The starting design was a nanobody that rested its CDR2 and CDR3 loops against a helical face of its target, a RelE-family toxin from Desulfuromonadia.

Target sequence: MFELIVRPEAESELADAFDWYEDRVSGLGSDFLLNVDAAFHSILRNPRQFPVVHNNLRRTLIRRFPYQIFFLLEETRVVVLAVFHAKRNPRRWMKRGG

Starting nanobody, numbered sequentially rather than by an antibody scheme: QVQLQESGGGLVQAGGSLRLSCAASGRTDSINIMGWFRQAPGKEREFVAAVRLSGGRTYNADSVKGRFTISRDNAKNTVSLQMNSLKPEDTAVYYCAAGRLFDFDGKRMDYWGQGTQVTVSS

Here is the predicted structure of the unmutated complex.
């Protein structure tokens, strides 16, 4: 099975999104993180189901929330590079993909 | 590997105050949340307060808002919980916890202290 690595930048983006949703509706941040977990499990189960969108970066959507997860698939690891709102400028995550 | 050491628990009368401290040592660059959960006999562990180490955002359970204040010492990997206006319902073992992301259920906390007893007498 693949090891999951979440880069510090992506961790920060998850924390910021949690805070944003929790500030709007109590419990909504926790719901967001549950859907992030489901997306991570889906990636780990079959990372190749998600097509490459730029330079080896793959993308999936988070259910119920307008956020995307960008990751790299390595031989033994999945590396989550970014978690961005779907309407954010794509140049931000393209720089991370290397 | 992070070790958490709590201090400051004890016995206090209702209306009184206590200050809890938790010091983190070891690989502290692997944590970004520190906080407190509590467990009374026969009850599930519940969230009390937490602080994000980057940026200082705090989180408080509704049951303690206005009475408990979490803070961090910038010179150390230490957080403190100032507990004012204590009630008998606050009696519990208080656990320091640390991790990378916050959520209210504590399931994302990777490291836990051994706990310190707080007893509030009527």
């Amino acid at each position: 099975m693949f090891e999951l690595i979440v880069r510090p930048e992506a961790e920060s983006e998850l924390a910021d999104a949690f805070d944003w949703y929790e500030d709007r509706v109590s419990g909504l941040g926790s719901d967001f993180l549950l859907n992030v977990d489901a997306a991570f499990h889906s990636i780990l189960r079959n990372p190749r189901q998600f097509p490459v969108v730029h330079n080896n970066l793959r993308r999936t959507l988070i259910r119920r929330f307008p956020y995307q997860i960008f990751f790299l698939l390595e031989e033994t690891r999945v590396v989550v590079l970014a978690v961005f709102h779907a309407k954010r400028n794509p140049r931000r995550w393209m720089k991370r993909g290397g | 590997q992070v070790q958490l050491q709590e201090s400051g628990g004890g016995l206090v009368q209702a209306g009184g105050s206590l200050r809890l401290s938790c010091a983190a040592s070891g690989r502290t660059d692997s944590i970004n949340i520190m906080g407190w959960f509590r467990q009374a006999p026969g009850k599930e562990r519940e969230f009390v307060a937490a602080v994000r180490l980057s940026g200082g955002r705090t989180y408080n359970a509704d049951s303690v808002k206005g009475r408990f204040t979490i803070s961090r010492d910038n010179a150390k990997n230490t957080v403190s919980l100032q507990m004012n206006s204590l009630k008998p319902e606050d009696t519990a073992v208080y656990y320091c916890a640390a991790g990378r992301l916050f959520d209210f259920d504590g399931k994302r906390m990777d490291y836990w202290g051994q706990g310190t007893q707080v007893t509030v007498s009527s």

In CDR2, R52 and R57 formed salt bridges with the target's acidic D16, D19 and D23, while Y59 hydrogen-bonded to target D19. In CDR3, R100 paired with target E11 and R108 with target D37, and L101, F102 and F104 covered a hydrophobic patch around target L14, A15 and F18. All the structures and binding effects described here were computed, not measured, however believable they look. Each candidate was made from, and compared with, the best design so far, called the template.

The first candidate, R100→S, was predicted to destabilize the complex severely. R100 had lain against target E11 and formed a salt bridge with it, and with serine no reliable binding arrangement emerged. The starting pose probably depended on that long, positive side chain.

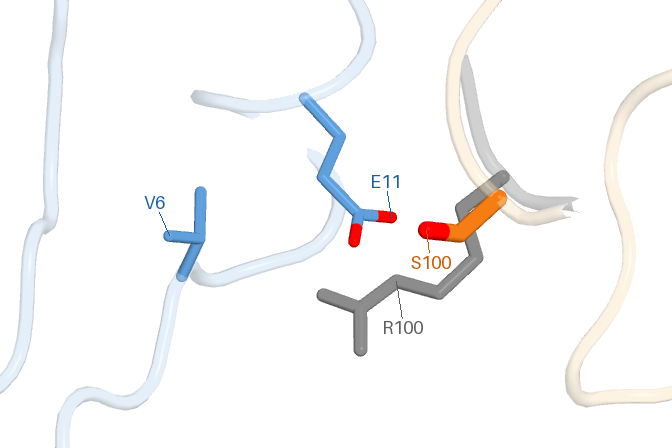
R100→S is laid onto the template's pose near target V6 and E11, with the old side chain gray, the new one orange and target residues blue. Each close-up shows one of several predicted models, with close polar atoms joined by dashes; a bond that most other predictions lack is treated as absent in the text.

Y59→T in CDR2 was also expected to hurt badly. The tyrosine had both packed against target D19 and hydrogen-bonded to it, whereas the variant could not be placed with confidence. Threonine has a hydroxyl too, but presumably on too short a side chain to reach.

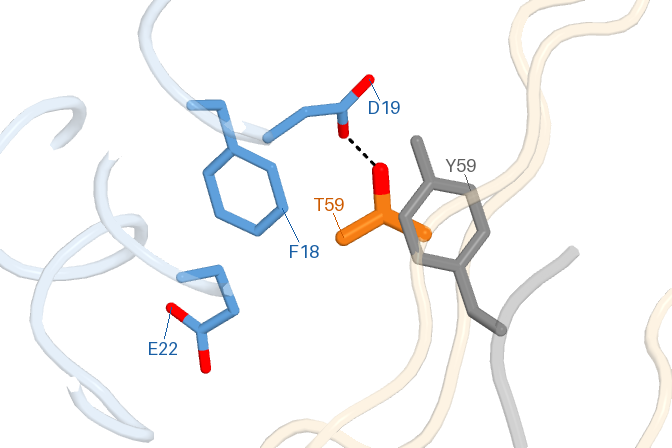
Y59→T is shown with target F18, D19 and E22.

R108→F in CDR3 was favored by the calculation and became the template. Arginine's salt bridge with target D37 and hydrogen bond to the backbone of target L33 gave way to a ring packed against target L33, L34 and D37. A hydrophobic side chain plausibly suited those two leucines better.

The whole nanobody also shifted. CDR1 came into play, with R27 pairing with target E3, D29 touching target I5 and N32 touching target E11. Meanwhile, R52 and R57 lost their salt bridges to target D19 and D23, respectively, so the gain may have reflected the new pose as well as the ring itself.

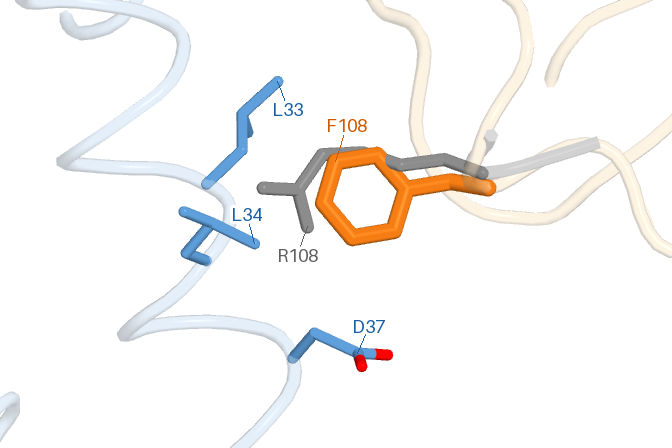
R108→F is shown with target L33, L34 and D37, the old binder laid onto the new pose.

Next, R52→H was predicted to stabilize the complex, and it was carried forward. In the shifted pose, R52 had formed a salt bridge with target E11 and touched target A15. Histidine packed against both and hydrogen-bonded to the glutamate. The binder's N32 and L53 backbone also gained hydrogen bonds to target E11, and N32 gained another to the backbone of target V6, although contacts with target I5 and S30 were lost. The compact ring seemed to let its neighbors settle around the glutamate.

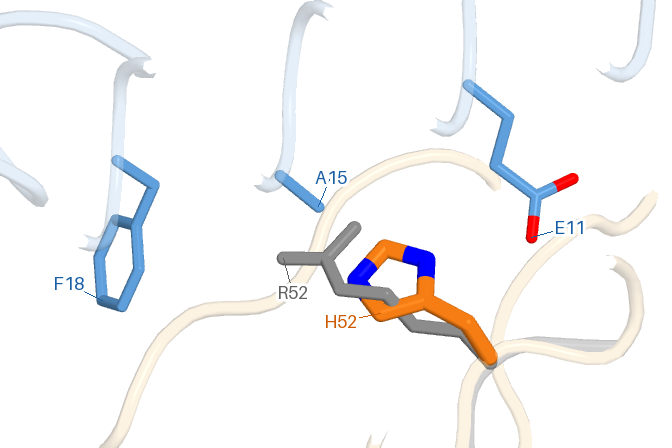
R52→H is shown with target E11, A15 and F18.

The calculation strongly disfavored Y59→F. Tyrosine had packed on target F18 and D19 while hydrogen-bonding to the latter, and phenylalanine left no dependable pose. Because this edit removed only the hydroxyl, it pointed to that hydrogen bond as an anchor. Taken with the threonine result, it suggested that both the hydroxyl and the ring's reach were needed.

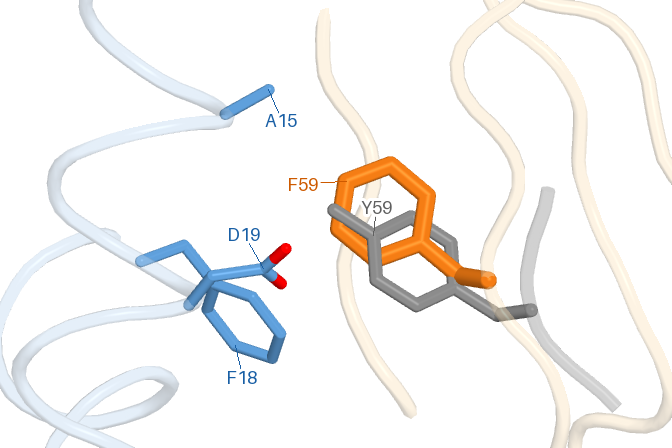
Y59→F is shown with target A15, F18 and D19.

S54→G in CDR2 was expected to make little difference, and the template stayed. Glycine gave up serine's contact with target P8 and its side-chain hydrogen bond to target E11, but kept the backbone bond to that glutamate. The backbone appeared to be the useful part here.

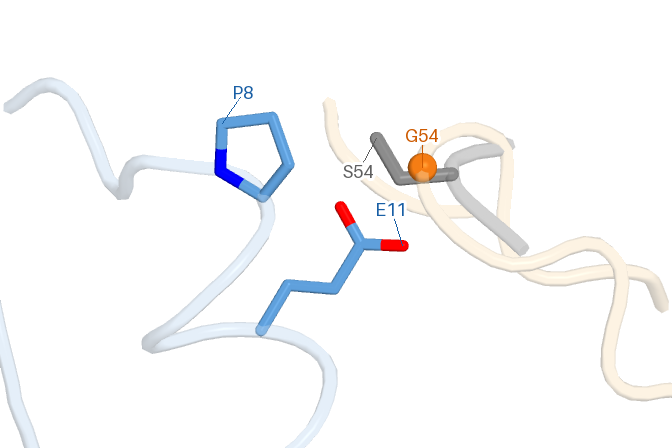
S54→G is shown with target P8 and E11.

H52→Q was expected to hurt. Glutamine still touched target E11, but lost the hydrogen bond to it and the packing on target A15, and the binder's L53 backbone let go of the glutamate too. A flexible amide apparently filled this space less well than a flat ring.

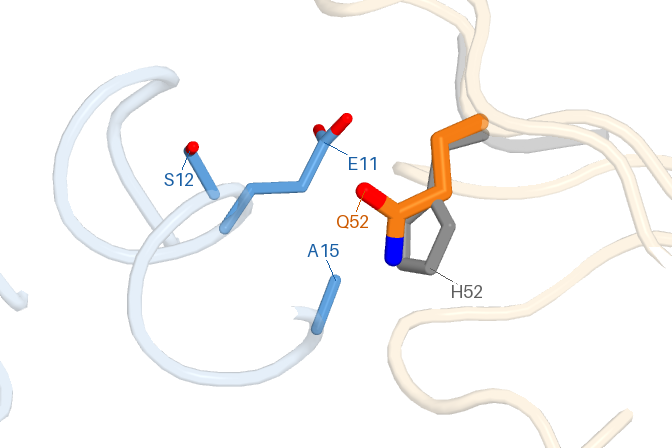
H52→Q is shown with target E11, S12 and A15.

With F108→M, predicted stability was about unchanged, so phenylalanine remained for now. Methionine covered the same target L33, L34 and D37, while the binder's D103 lost a hydrogen bond to target S30. The site seemed to need hydrophobic bulk, aromatic or not.

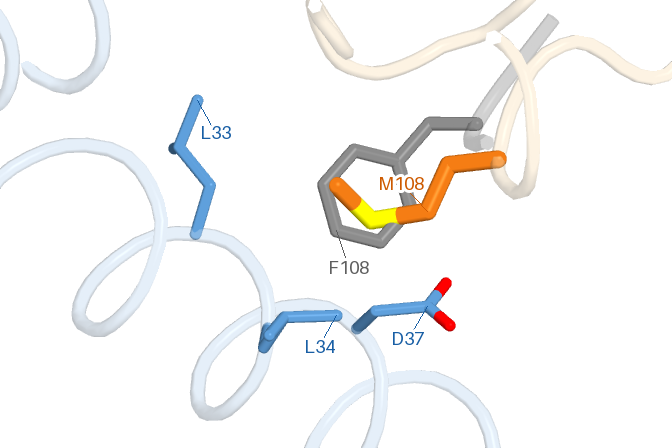
F108→M is shown with target L33, L34 and D37.

The combination S54→G/F102→L/F104→Y/F108→M was expected to help, and all four edits entered the template. L102 and Y104 both stayed on target F18, though position 104 no longer touched target E22. M108 kept its predecessor's partners. N32 gained packing on target V6, and the G55 backbone bonded to target E11 as H52 and L53 lost their bonds to it. The edits at 54 and 108 had each been neutral alone, which hinted at 102 or 104, but this candidate could not assign the credit.

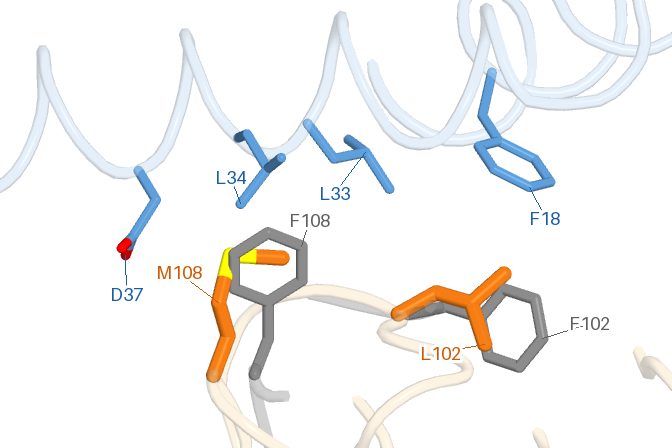
F108→M and F102→L are shown with target F18, L33, L34 and D37.

The reversal L102→F was predicted to destabilize the complex. Both side chains packed on target F18, but with phenylalanine the binder's N32 lost its contact with target V6. This isolated leucine as a contributor to the preceding gain, perhaps because its smaller size let the nanobody sit closer to the target's strand.

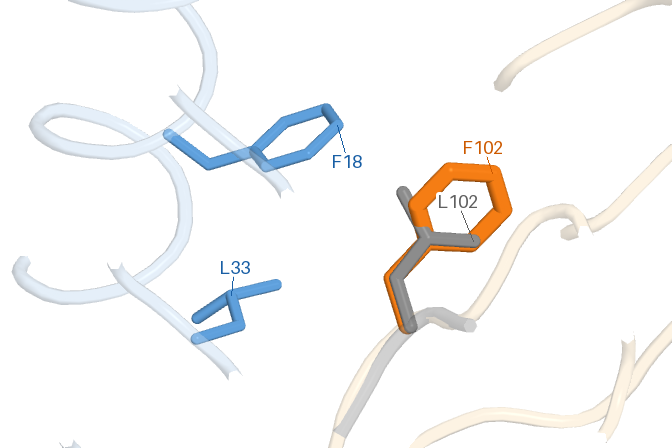
L102→F is shown with target F18 and L33.

Another reversal, G54→S, was neither favored nor disfavored, and glycine stayed. Serine recovered its contact with target P8 and its side-chain bond to target E11. H52 and the L53 backbone also bonded to that glutamate again, while G55 released it. The loop evidently had two comparable ways of holding the same carboxylate.

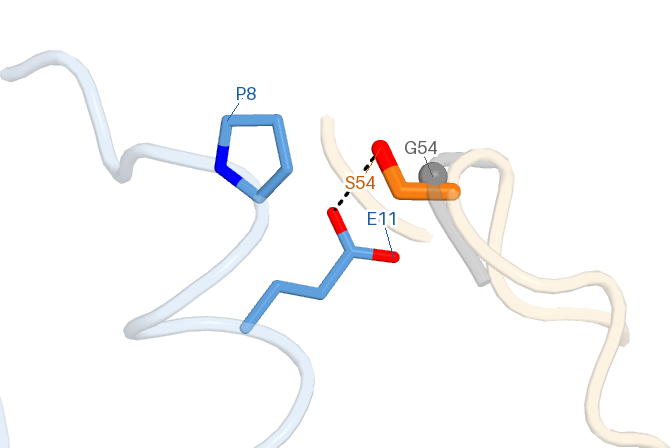
G54→S is shown with target P8 and E11.

R100→K was predicted to leave binding much as it was, and was not adopted. By now R100 lay against target L4 and hydrogen-bonded to its backbone, instead of pairing with target E11 as at the start. Lysine kept only the packing, so that hydrogen bond seemed to contribute little.

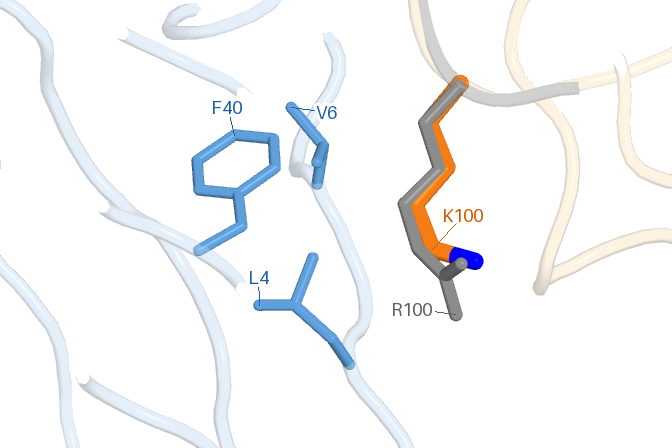
R100→K is shown with target L4, V6 and F40.

Y59→F, tried on this newer template, was again expected to hurt severely. Tyrosine had still been touching target F18 and hydrogen-bonding to target D19, and without its hydroxyl no trustworthy pose was found. Improvements elsewhere had apparently not made that anchor dispensable.

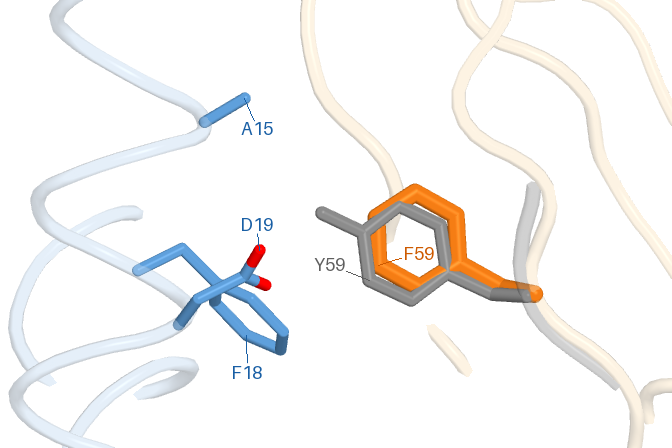
Y59→F is laid onto the template's pose beside target A15, F18 and D19.

H52→G/L53→I/L101→M/L102→W was heavily disfavored by the calculation. Glycine only grazed target E11, where histidine had packed on it and on target A15, and I53 made only glancing contacts. M101 kept target V36 and F40 but traded target D37 for L14 and L33, while W102 spread from target F18 to L33. Despite some new contacts elsewhere, both N32 and the G54 backbone lost their hold on target E11. That loosened grip was a plausible cause, but no single edit could be blamed.

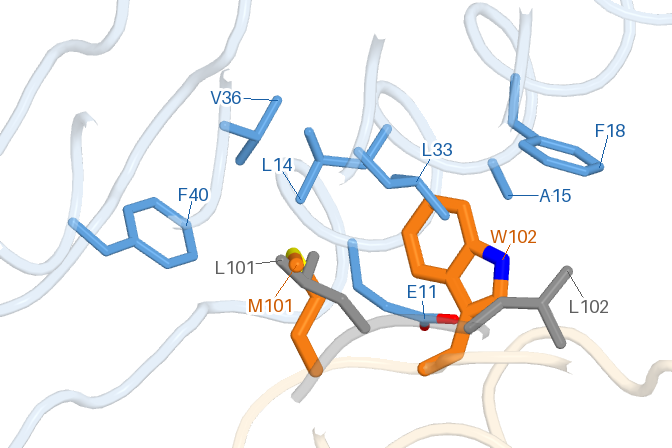
L101→M and L102→W are shown with target E11, L14, A15, F18, L33, V36 and F40.

For R27→N/L101→A/L102→I/Y104→L, the calculation predicted a large destabilization and offered no credible pose. The edits removed the charge that paired with target E3, shortened the leucine resting on target V36, D37 and F40, and reshaped two side chains on target F18. Any of these, or their sum, could have been responsible.

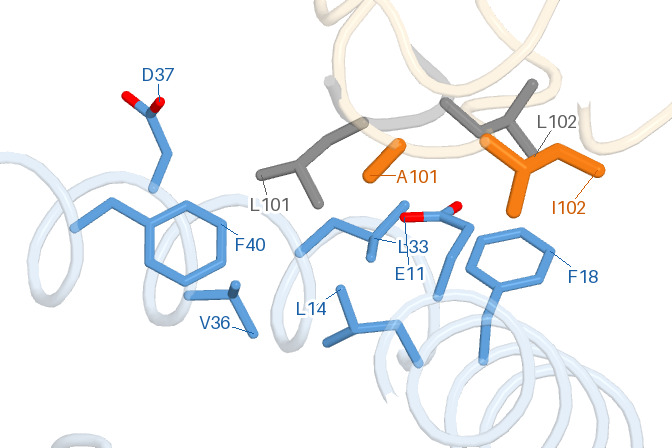
L101→A and L102→I are shown with target E11, L14, F18, L33, V36, D37 and F40.

D29→M in CDR1 was expected to hurt greatly. The aspartate had only brushed target I5 and R77, yet the methionine variant could not be positioned reliably. Such faint contacts did not explain so large an effect.

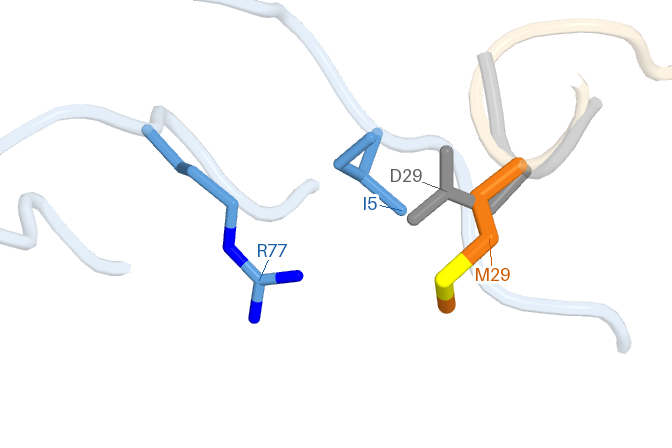
D29→M is laid onto the template's pose near target I5 and R77.

H52→R, which restored the starting residue, was strongly disfavored. Arginine abandoned histidine's site on target E11 and A15 for a salt bridge with target D19, and the nanobody shifted. Early contacts returned, including R57 with target D23 and R100 with target E11, while R27 lost target E3 and N32 lost target V6. The arginine seemed to draw the binder toward the acidic cluster at the cost of CDR1's hold on the strand.

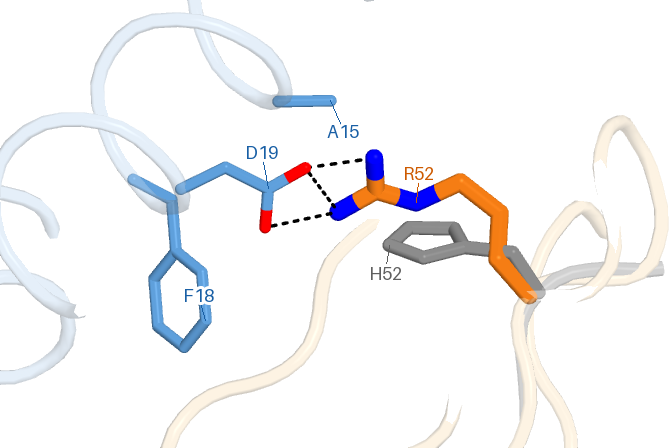
H52→R is shown with target A15, F18 and D19, the old binder laid onto the new pose.

G54→L was predicted to destabilize the complex markedly. Glycine had offered its backbone to target E11, and leucine yielded no convincing pose. Since serine had fitted as well as glycine, the likely problem was bulk in the tight space by target P8 and E11.

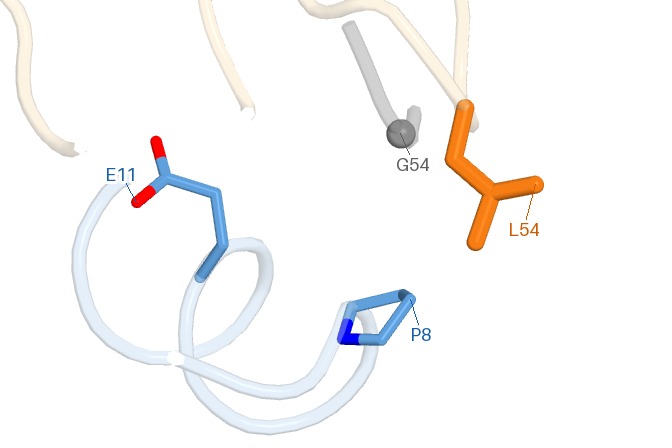
G54→L is shown with target P8 and E11.

R100→T was expected neither to help nor to hurt, leaving the template in place. Threonine lost arginine's hydrogen bond to the backbone of target L4 and only skimmed target L4 and F40. The contrast with R100→S probably lay in the pose, since position 100 had stopped serving as the partner of target E11.

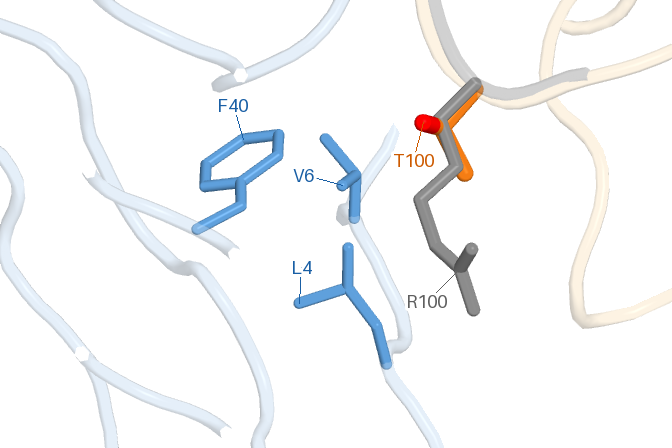
R100→T is shown with target L4, V6 and F40.

The best design overall differed from the start by R52→H/S54→G/F102→L/F104→Y/R108→M. It had a confidently modeled interface and was predicted to bind far better than the starting nanobody.

Final sequence: QVQLQESGGGLVQAGGSLRLSCAASGRTDSINIMGWFRQAPGKEREFVAAVHLGGGRTYNADSVKGRFTISRDNAKNTVSLQMNSLKPEDTAVYYCAAGRLLDYDGKMMDYWGQGTQVTVSS

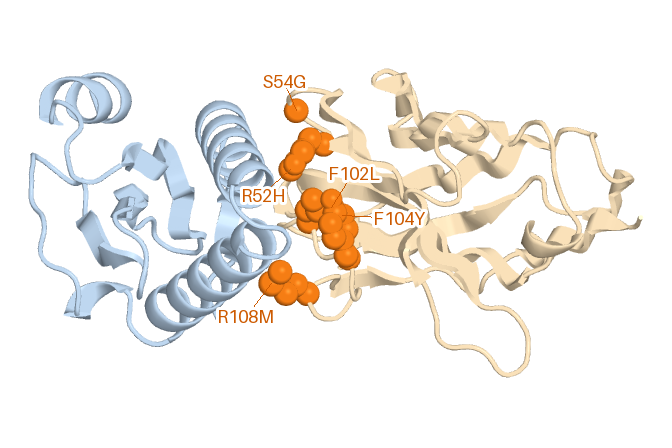
The whole final complex is shown with the target pale blue, the binder pale orange and the side chains that differ from the start as orange spheres.

Against this target, the predictions favored a tyrosine at binder position 59, its hydroxyl reaching target D19, with R57 nearby pairing with target D16 and D19. Around target E11, they favored histidine at 52 and a small residue, glycine or serine, at 54, with N32 and the CDR2 backbone supplying hydrogen bonds. In CDR3 they favored hydrophobic coverage: leucine over phenylalanine at 102 against target F18, and methionine or phenylalanine at 108 against target L33 and L34. The best design also had L101 on target V36 and F40, Y104 on target F18 and R27 paired with target E3, though none was tested alone. Position 100 tolerated lysine or threonine in the final pose.

The changes to avoid, by these predictions, were threonine or phenylalanine at 59, a bulky leucine at 54, methionine at 29, and glutamine or arginine at 52. Although the target's face was acidic, replacing the arginines at 52 and 108 improved predicted binding, so close fit appeared to matter more there than an additional salt bridge.